# Redesigning an antibody Fv against O04291

The target is UniProt O04291, represented by this sequence: DANNPAGLLSIAEEALAEFLSKATGTAVDWVQMIGMKPGPDSIGIVAISRNCSGIAARACGLVSLEPMKVAEILKDRPSWLRDCRSVDTLSVIPAGNGGTIELIYTQMYAPTTLAAARDFWTLRYSTCLEDGSYVVCERSLTSATGGPTGPPSSNFVRAEMKPSGFLIRPCDGGGSILHIVDHVDLDAWSVPEVMRPLYESSKILAQKMTVAALRHVRQIAQETSGEVQ

The starting Fv, with heavy (HC) and light (LC) chains each numbered sequentially, is: VH: QVQLVQSGAEVKKPGASVKVSCKGSGYTFTAYYMYWVRQAPGQGLEWIGYINPNSGATTYNQKFKDRATMTVDKSISTAYMELSRLRSDDTAVYYCTRSGSEYPFYMDVWGQGTLVTVSS VL: DIVMTQSPDSLAVSLGERATINCKSSQSVFYSSNNKNYLTWYQQKPGQPPKLLIYWASTRESGVPDRFSGSGSGTDFTLTISSLQAEDVAVYHCQQYYSLPFTFGQGTKLEIK

Structure prediction before any mutation:
Amino acid sequence: DANNPAGLLSIAEEALAEFLSKATGTAVDWVQMIGMKPGPDSIGIVAISRNCSGIAARACGLVSLEPMKVAEILKDRPSWLRDCRSVDTLSVIPAGNGGTIELIYTQMYAPTTLAAARDFWTLRYSTCLEDGSYVVCERSLTSATGGPTGPPSSNFVRAEMKPSGFLIRPCDGGGSILHIVDHVDLDAWSVPEVMRPLYESSKILAQKMTVAALRHVRQIAQETSGEVQ
Amino acid sequence: QVQLVQSGAEVKKPGASVKVSCKGSGYTFTAYYMYWVRQAPGQGLEWIGYINPNSGATTYNQKFKDRATMTVDKSISTAYMELSRLRSDDTAVYYCTRSGSEYPFYMDVWGQGTLVTVSS
Amino acid sequence: DIVMTQSPDSLAVSLGERATINCKSSQSVFYSSNNKNYLTWYQQKPGQPPKLLIYWASTRESGVPDRFSGSGSGTDFTLTISSLQAEDVAVYHCQQYYSLPFTFGQGTKLEIK
Repeated sequence: DANNPAGLLSIAEEALAEFLSKATGTAVDWVQMIGMKPGPDSIGIVAISRNCSGIAARACGLVSLEPMKVAEILKDRPSWLRDCRSVDTLSVIPAGNGGTIELIYTQMYAPTTLAAARDFWTLRYSTCLEDGSYVVCERSLTSATGGPTGPPSSNFVRAEMKPSGFLIRPCDGGGSILHIVDHVDLDAWSVPEVMRPLYESSKILAQKMTVAALRHVRQIAQETSGEVQ
Repeated sequence: QVQLVQSGAEVKKPGASVKVSCKGSGYTFTAYYMYWVRQAPGQGLEWIGYINPNSGATTYNQKFKDRATMTVDKSISTAYMELSRLRSDDTAVYYCTRSGSEYPFYMDVWGQGTLVTVSS
Repeated sequence: DIVMTQSPDSLAVSLGERATINCKSSQSVFYSSNNKNYLTWYQQKPGQPPKLLIYWASTRESGVPDRFSGSGSGTDFTLTISSLQAEDVAVYHCQQYYSLPFTFGQGTKLEIK
């Protein structure tokens, strides 16, 4: 029941499709971030959504690690996202064709003293595409999606992650092109109307997640390939 | 009008491979999963697997995993299923069929079927 | 794998009479999170591909006559044709889509008595 493989796989495949359309397509109306400069440490394209529910951020950049290694690094969210308090993987379900479905409970530190700390109950789907690309995508499980009920959120406000994640494409000659989408809804209903400017904290979080992930992977790649003295 | 049109009948020898095509029309090809199902003469239906035509992601029945390959060419709204190392018990009508929703649930539209005969 | 077992393997029913076909699954195909039974019925006439009749155990596909109905939950399901007509001669298949691999019943051949 709670671990219905076909139902969970259906949720996972839908999340994958929506994520890919955001990562490489025009499914969301993106506004490119002003002031991002090209250079060795630059983030390729950084954009923030408009005219969609919640806040979405997108980034793209080159990294000098193979796709599987990048995926492995980014699945360890506390290692690269400072605001992540804990990640607890409650279930791991093999999917056909080598994929993996994980049911994950994540707790975040409060972004400000005026906003409650959020938690997330999510399905994370990891798989390898036919062209050698790796995908790690994730979305919240809610009553609308189906799937098992998560842990109770005492002391946290349950937030929603819309299909988000990493598309990691191999490059000729080695390395990867990393595409990142972070799409979150921090449940503005829990924030009093006078505090609605705190929606900027949701925008900042989405942007921080995309930039932190890319910078972390690049730092590891530099340490590995450069053999820093 | 939603329609799935498959390639014509094939006669193959044991050990060969066959590739069946399935062209979809009248709907958004990339929005619905595509299944492959076969039916040996006088027998029941057997699910081979499904493919997400947008991402190309595939899921196979373990029975076929080492011999079947499902692909799509979304530029021409066409799905393919290739079965290798054919045996006489692979003789069957092979159907493509699409999901009745954007989820890989029930199957609402079926192709006309492609007879594959494997004989020495 | 979930084994789907239909009964009977074949039956003959007079025109205008009720036909009843049973399908049992080796495991429950009911998913409590969405209150749905992941079970489908198909009709297959000679020389034709299967045609969807009923999904979610009891939801009739568009264009399917009212005489077809599906019922049951969990492991036990029934397809009923309330007043058999000549064009209903076919093999009927049940199928679960609850877990992989998707599996079909062996089929029930329905004939006019």

Every structure and every effect on binding described here is computed, not measured.

Candidate 1. HC Tyr103 to Lys and LC Phe102 to Leu are together predicted to strengthen binding greatly. The starting Fv has no reliable placement on the target, whereas this one settles with HC Lys103, in CDR-H3, against target Tyr105. Lysine's flexible hydrocarbon stem may suit that aromatic ring. LC Leu102 makes no lasting target contact but could influence loop shape, so neither mutation takes sole credit. This candidate becomes the incumbent, the design on which new mutations are made.

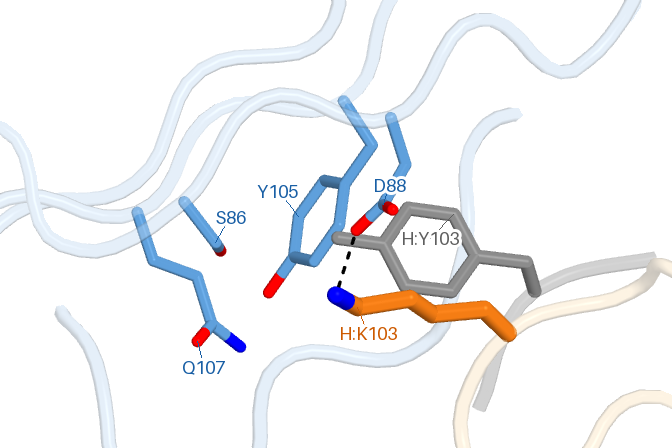
HC Tyr103 to Lys, with the old side chain in gray, the new one in orange, and target Ser86, Asp88, Tyr105 and Gln107 in blue. Throughout, dashed lines are the polar contacts of just the one model drawn; the text counts only contacts that most of the models share.

Candidate 2. With HC Tyr33 to Phe, HC Glu102 to Ile and LC Tyr98 to Asn, predicted affinity falls sharply. In the incumbent, HC Tyr33 lies along the target's Thr149–Pro152 loop and hydrogen-bonds to its backbone, LC Tyr98 rests on target Val92, and HC Glu102 has no regular partner. The mutant cannot be placed reliably. Losing one tyrosine's hydroxyl and the other's ring may undermine two anchors at once.

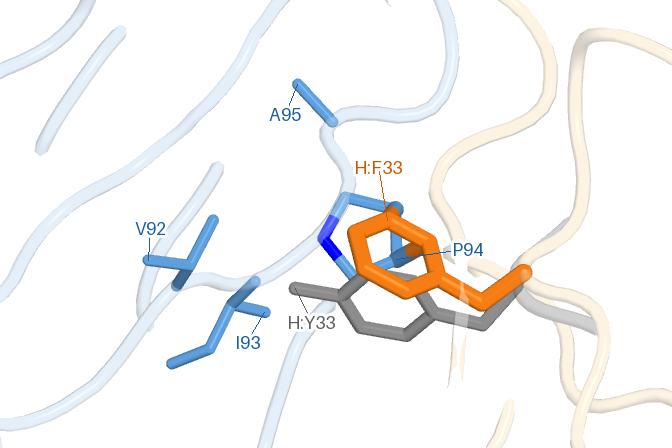
HC Tyr33 to Phe, shown with target Val92, Ile93, Pro94 and Ala95.

Candidate 3. HC Lys103 to Tyr, HC Phe105 to Tyr and LC Leu102 to Phe come out far behind in the prediction. HC residue 103 leaves target Tyr105 and only grazes Thr89, while HC residue 105 loses its packing against target Leu90. The Fv shifts, and HC Thr58 and Thr59 lose hydrogen bonds to target Thr149. Undoing both of candidate 1's mutations is a likely cause, though the added hydroxyl at HC 105 may contribute.

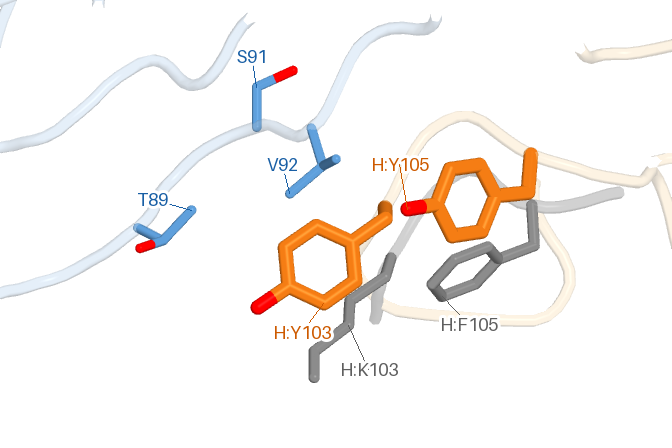
HC Lys103 to Tyr and HC Phe105 to Tyr, with target Thr89, Ser91 and Val92.

Candidate 4. Combining HC Ala57 to Tyr, HC Lys103 to Tyr and HC Phe105 to Ser sends computed binding steeply down. The old side chains sit against target Thr149, Tyr105 and Leu90, respectively, and without them no dependable pose emerges. Crowding from the new rings and lost hydrophobic cover for target Leu90 are both plausible reasons.

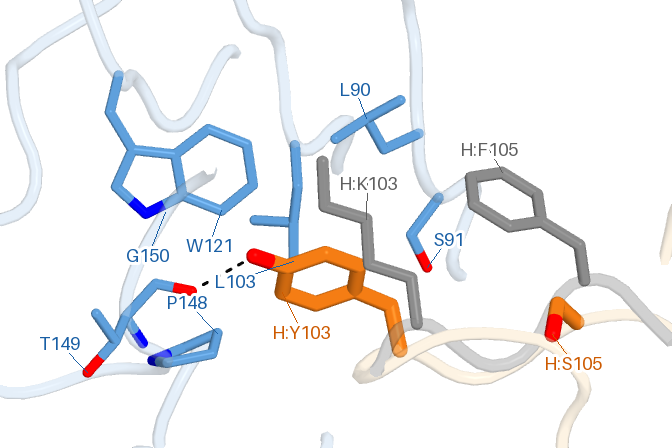
HC Lys103 to Tyr and HC Phe105 to Ser, with target residues including Leu90, Trp121 and Thr149.

Candidate 5. Predicted affinity is much lower with HC Lys103 to Tyr, HC Phe105 to Ser and LC Leu102 to Phe. Packing against target Tyr105 and Leu90 gives way to an uncertain placement. This is just the starting sequence with serine at HC 105, so that serine does not substitute for candidate 1's mutations.

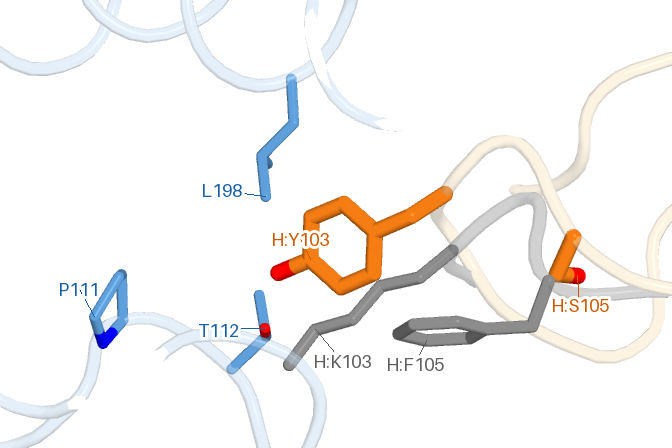
HC Lys103 to Tyr and HC Phe105 to Ser, with target Pro111, Thr112 and Leu198.

Candidate 6. HC Ala31 to Gly, HC Ala57 to Gly, HC Phe105 to His and LC Phe30 to Leu come out ahead in the prediction. HC Gly31 brushes target Pro152 but no longer Ser154. HC Gly57 and His105 only skim target Thr149 and Leu90, where their predecessors pack, and LC residue 30 has no steady contact either way. Some hydrogen bonds to target Thr149 and Ser91 also disappear, so the contacts do not explain the gain. All four mutations pass into the new incumbent.

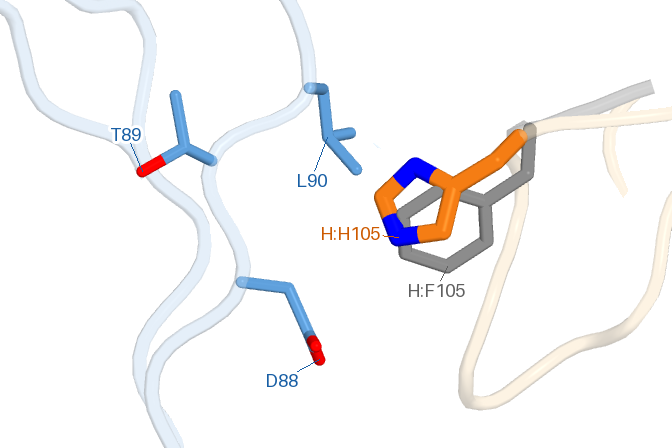
HC Phe105 to His, with target Asp88, Thr89 and Leu90.

Candidate 7. HC Ser101 to Asp with HC Lys103 to Ser probably lowers predicted affinity. Neither residue at HC 101 engages the target, and HC Ser103, like the incumbent's lysine, only grazes target Asp88. A more negative loop may be less welcome beside that acid, despite new hydrogen bonds elsewhere to target Asp1 and Leu90.

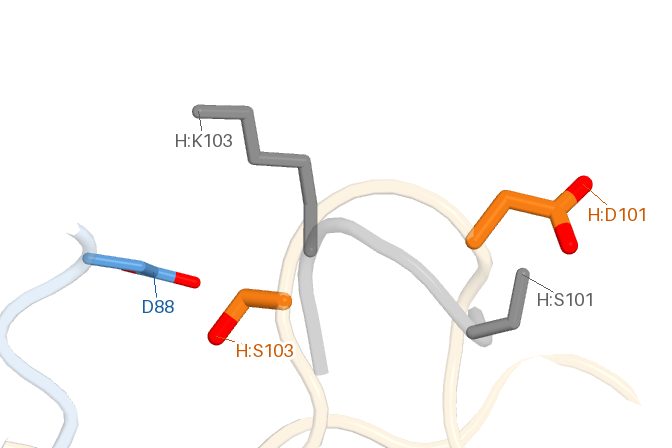
HC Lys103 to Ser and HC Ser101 to Asp, with target Asp88.

Candidate 8. Computed binding goes down with HC Asn54 to Asp and HC Lys103 to Ser. HC residue 54 keeps its light touch on target Pro152 and Ser153, while HC residue 103 loses its faint contact with target Asp88. Hydrogen bonds gained to target Leu90 and Ser91 do not make up the difference. Again an acid is added and a lysine removed, so charge may be responsible.

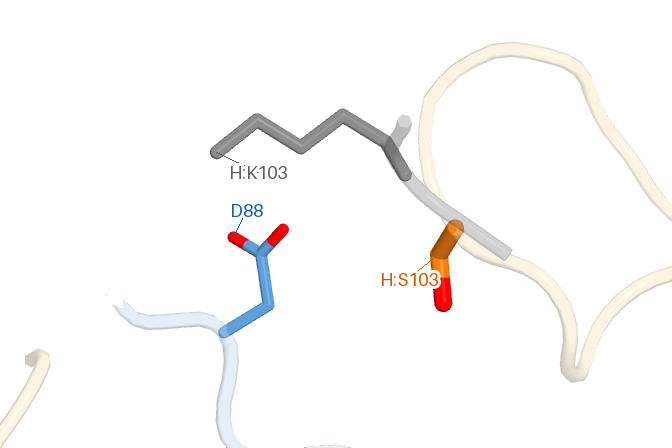
HC Lys103 to Ser, with target Asp88.

Candidate 9. HC Gly31 to Ser, HC Ser99 to Val and HC Lys103 to Ser are predicted to weaken binding severely. In the incumbent, HC Gly31 and Lys103 just reach target Pro152 and Asp88, and HC Ser99 has no stable target contact. Such slight contacts hardly explain why the mutant lacks a reliable pose. Perhaps the branched valine distorts the base of CDR-H3.

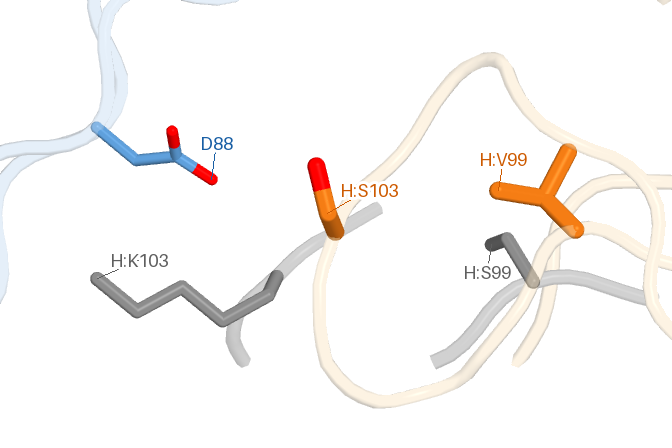
HC Lys103 to Ser and HC Ser99 to Val, with target Asp88.

Candidate 10. With HC Gly31 to Asp, HC Thr97 to Ala and LC Ser99 to Asn, predicted affinity rises slightly. Where glycine merely brushes target Pro152, HC Asp31 hydrogen-bonds to the backbone and side chain of target Ser154. LC Asn99 turns a glancing contact into a hydrogen bond with the backbone of target Val92, while HC residue 97 remains without a target partner. The longer polar side chains seem to bridge gaps at the interface. All three mutations join the incumbent.

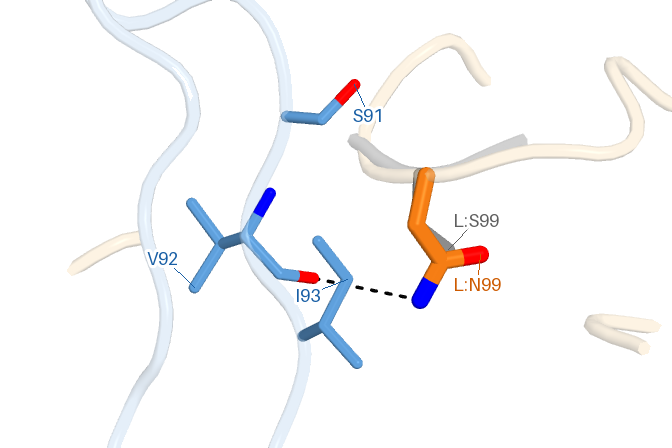
LC Ser99 to Asn, with target Ser91, Val92 and Ile93.

Candidate 11. HC Asn54 to Tyr, HC Glu102 to Met and HC Pro104 to Ala leave predicted affinity about the same. HC Tyr54 lies against target Pro152–Ser154, which asparagine hardly reaches, and HC Met102 picks up faint contacts, but HC Ala104 gives up most of proline's contact with target Leu90. HC Lys103 trades packing on target Tyr105 for a salt bridge to Asp88, and HC Tyr33 loses its hydrogen bonds to the target backbone. Gains and losses appear to cancel, and the incumbent stays.

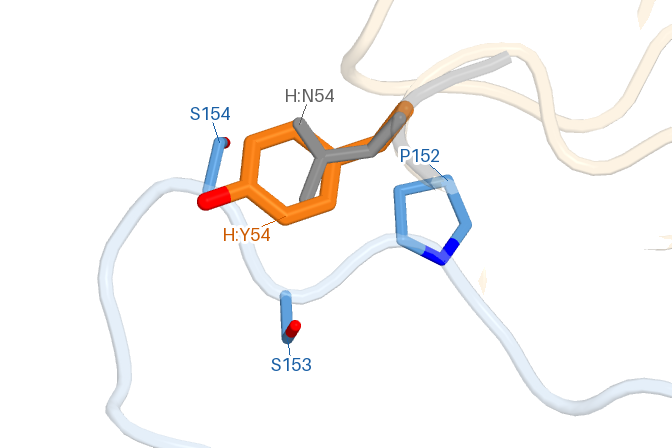
HC Asn54 to Tyr, with target Pro152, Ser153 and Ser154.

Candidate 12. On its own, LC Tyr98 to Trp is predicted to weaken binding. Tryptophan keeps the packing and backbone pairing with target Val92 and adds hydrogen bonds to Ser91 and Val92. However, LC Asn99 loses its bond to target Val92, LC Ser33 its bond to target Lys75, and HC Tyr33 its contact with target Leu90. The larger ring may nudge the interface into a poorer overall fit, even though CDR-H2 gains contacts.

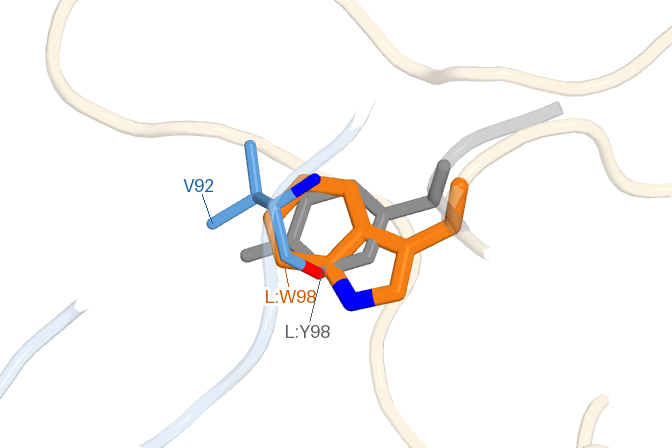
LC Tyr98 to Trp, with target Val92.

Candidate 13. Computed binding hardly moves with HC Asp31 to Ser, HC Gln62 to Glu and HC Glu102 to Gln. The first two positions give up hydrogen bonds to target Ser154 and Asp1, and the previously unengaged HC 102 now grazes target Asp88. New contacts from HC Thr59 and Tyr60 to target Asn3 may offset these losses and others at HC Tyr33 and Lys103. The incumbent is kept.

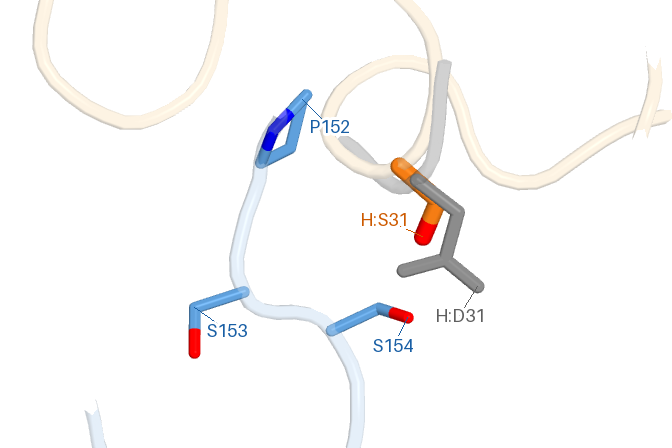
HC Asp31 to Ser, with target Pro152, Ser153 and Ser154.

Candidate 14. HC Asn54 to Tyr, HC Glu102 to Tyr and HC Pro104 to Ala come out roughly level with the incumbent in the prediction. HC Tyr54 again covers target Pro152–Ser154, and HC Ala104 again loosens the contact with target Leu90. HC Tyr102 gains packing against target Tyr105 as HC Lys103 loses it, which suggests an exchange of partners with little net benefit. These mutations are not adopted.

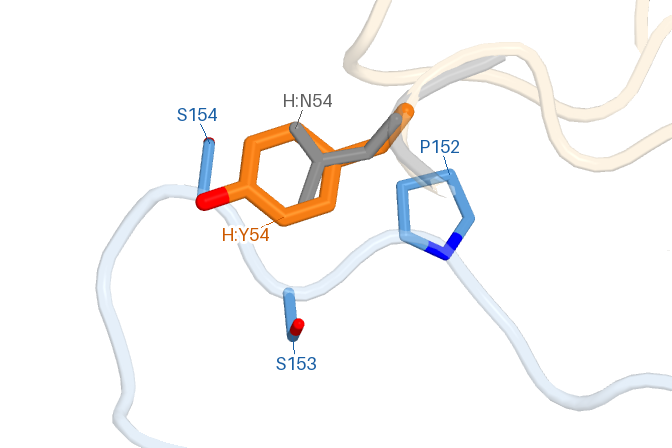
HC Asn54 to Tyr, shown beside target Pro152, Ser153 and Ser154.

Candidate 10 is the best design overall, with far higher predicted affinity than the start: VH: QVQLVQSGAEVKKPGASVKVSCKGSGYTFTDYYMYWVRQAPGQGLEWIGYINPNSGGTTYNQKFKDRATMTVDKSISTAYMELSRLRSDDTAVYYCARSGSEKPHYMDVWGQGTLVTVSS VL: DIVMTQSPDSLAVSLGERATINCKSSQSVLYSSNNKNYLTWYQQKPGQPPKLLIYWASTRESGVPDRFSGSGSGTDFTLTISSLQAEDVAVYHCQQYYNLPLTFGQGTKLEIK

It carries HC Asp31, Gly57, Ala97, Lys103 and His105, along with LC Leu30, Asn99 and Leu102, and its interface is modelled with confidence.

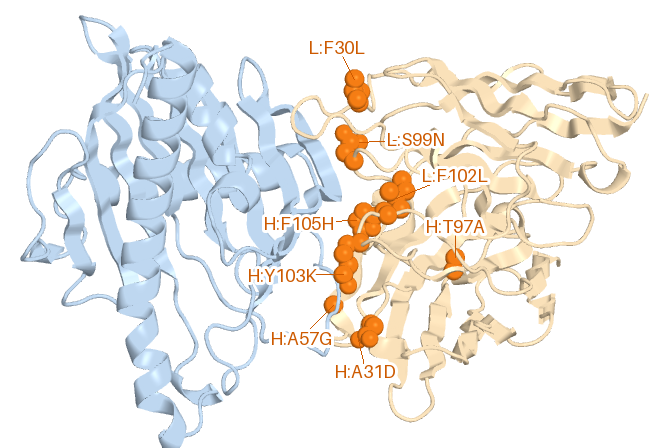
The whole final complex, with the target in pale blue, the Fv in pale orange and side chains that differ from the start as orange spheres.

The predictions favor a binder that holds two parts of this target. Along the target's Pro148–Ser154 loop, they favor aromatic rings for packing and polar groups for the exposed backbone, supplied by HC Tyr33, Tyr50, Asn52, Thr59 and Asp31. On the strand around target Thr89–Val92, they favor LC Tyr31, Tyr38 and Tyr98, with LC Asn99 bonding to the backbone and HC Pro104 covering target Leu90. At the edges, LC Tyr31 and Ser33 hydrogen-bond to target Lys75, and HC Gln62 and Lys65 meet target Asp1.

The largest predicted gain comes from pairing lysine at HC 103 with leucine at LC 102. Candidates with tyrosine or serine in place of that lysine trail, one only probably, though all carry other mutations too. HC positions 31, 54, 62, 102 and 104 tolerate change in some combinations. The predictions argue against tryptophan at LC 98, against combinations that remove both HC Tyr33 and LC Tyr98, and, more tentatively, against a more negative CDR-H3 near target Asp88.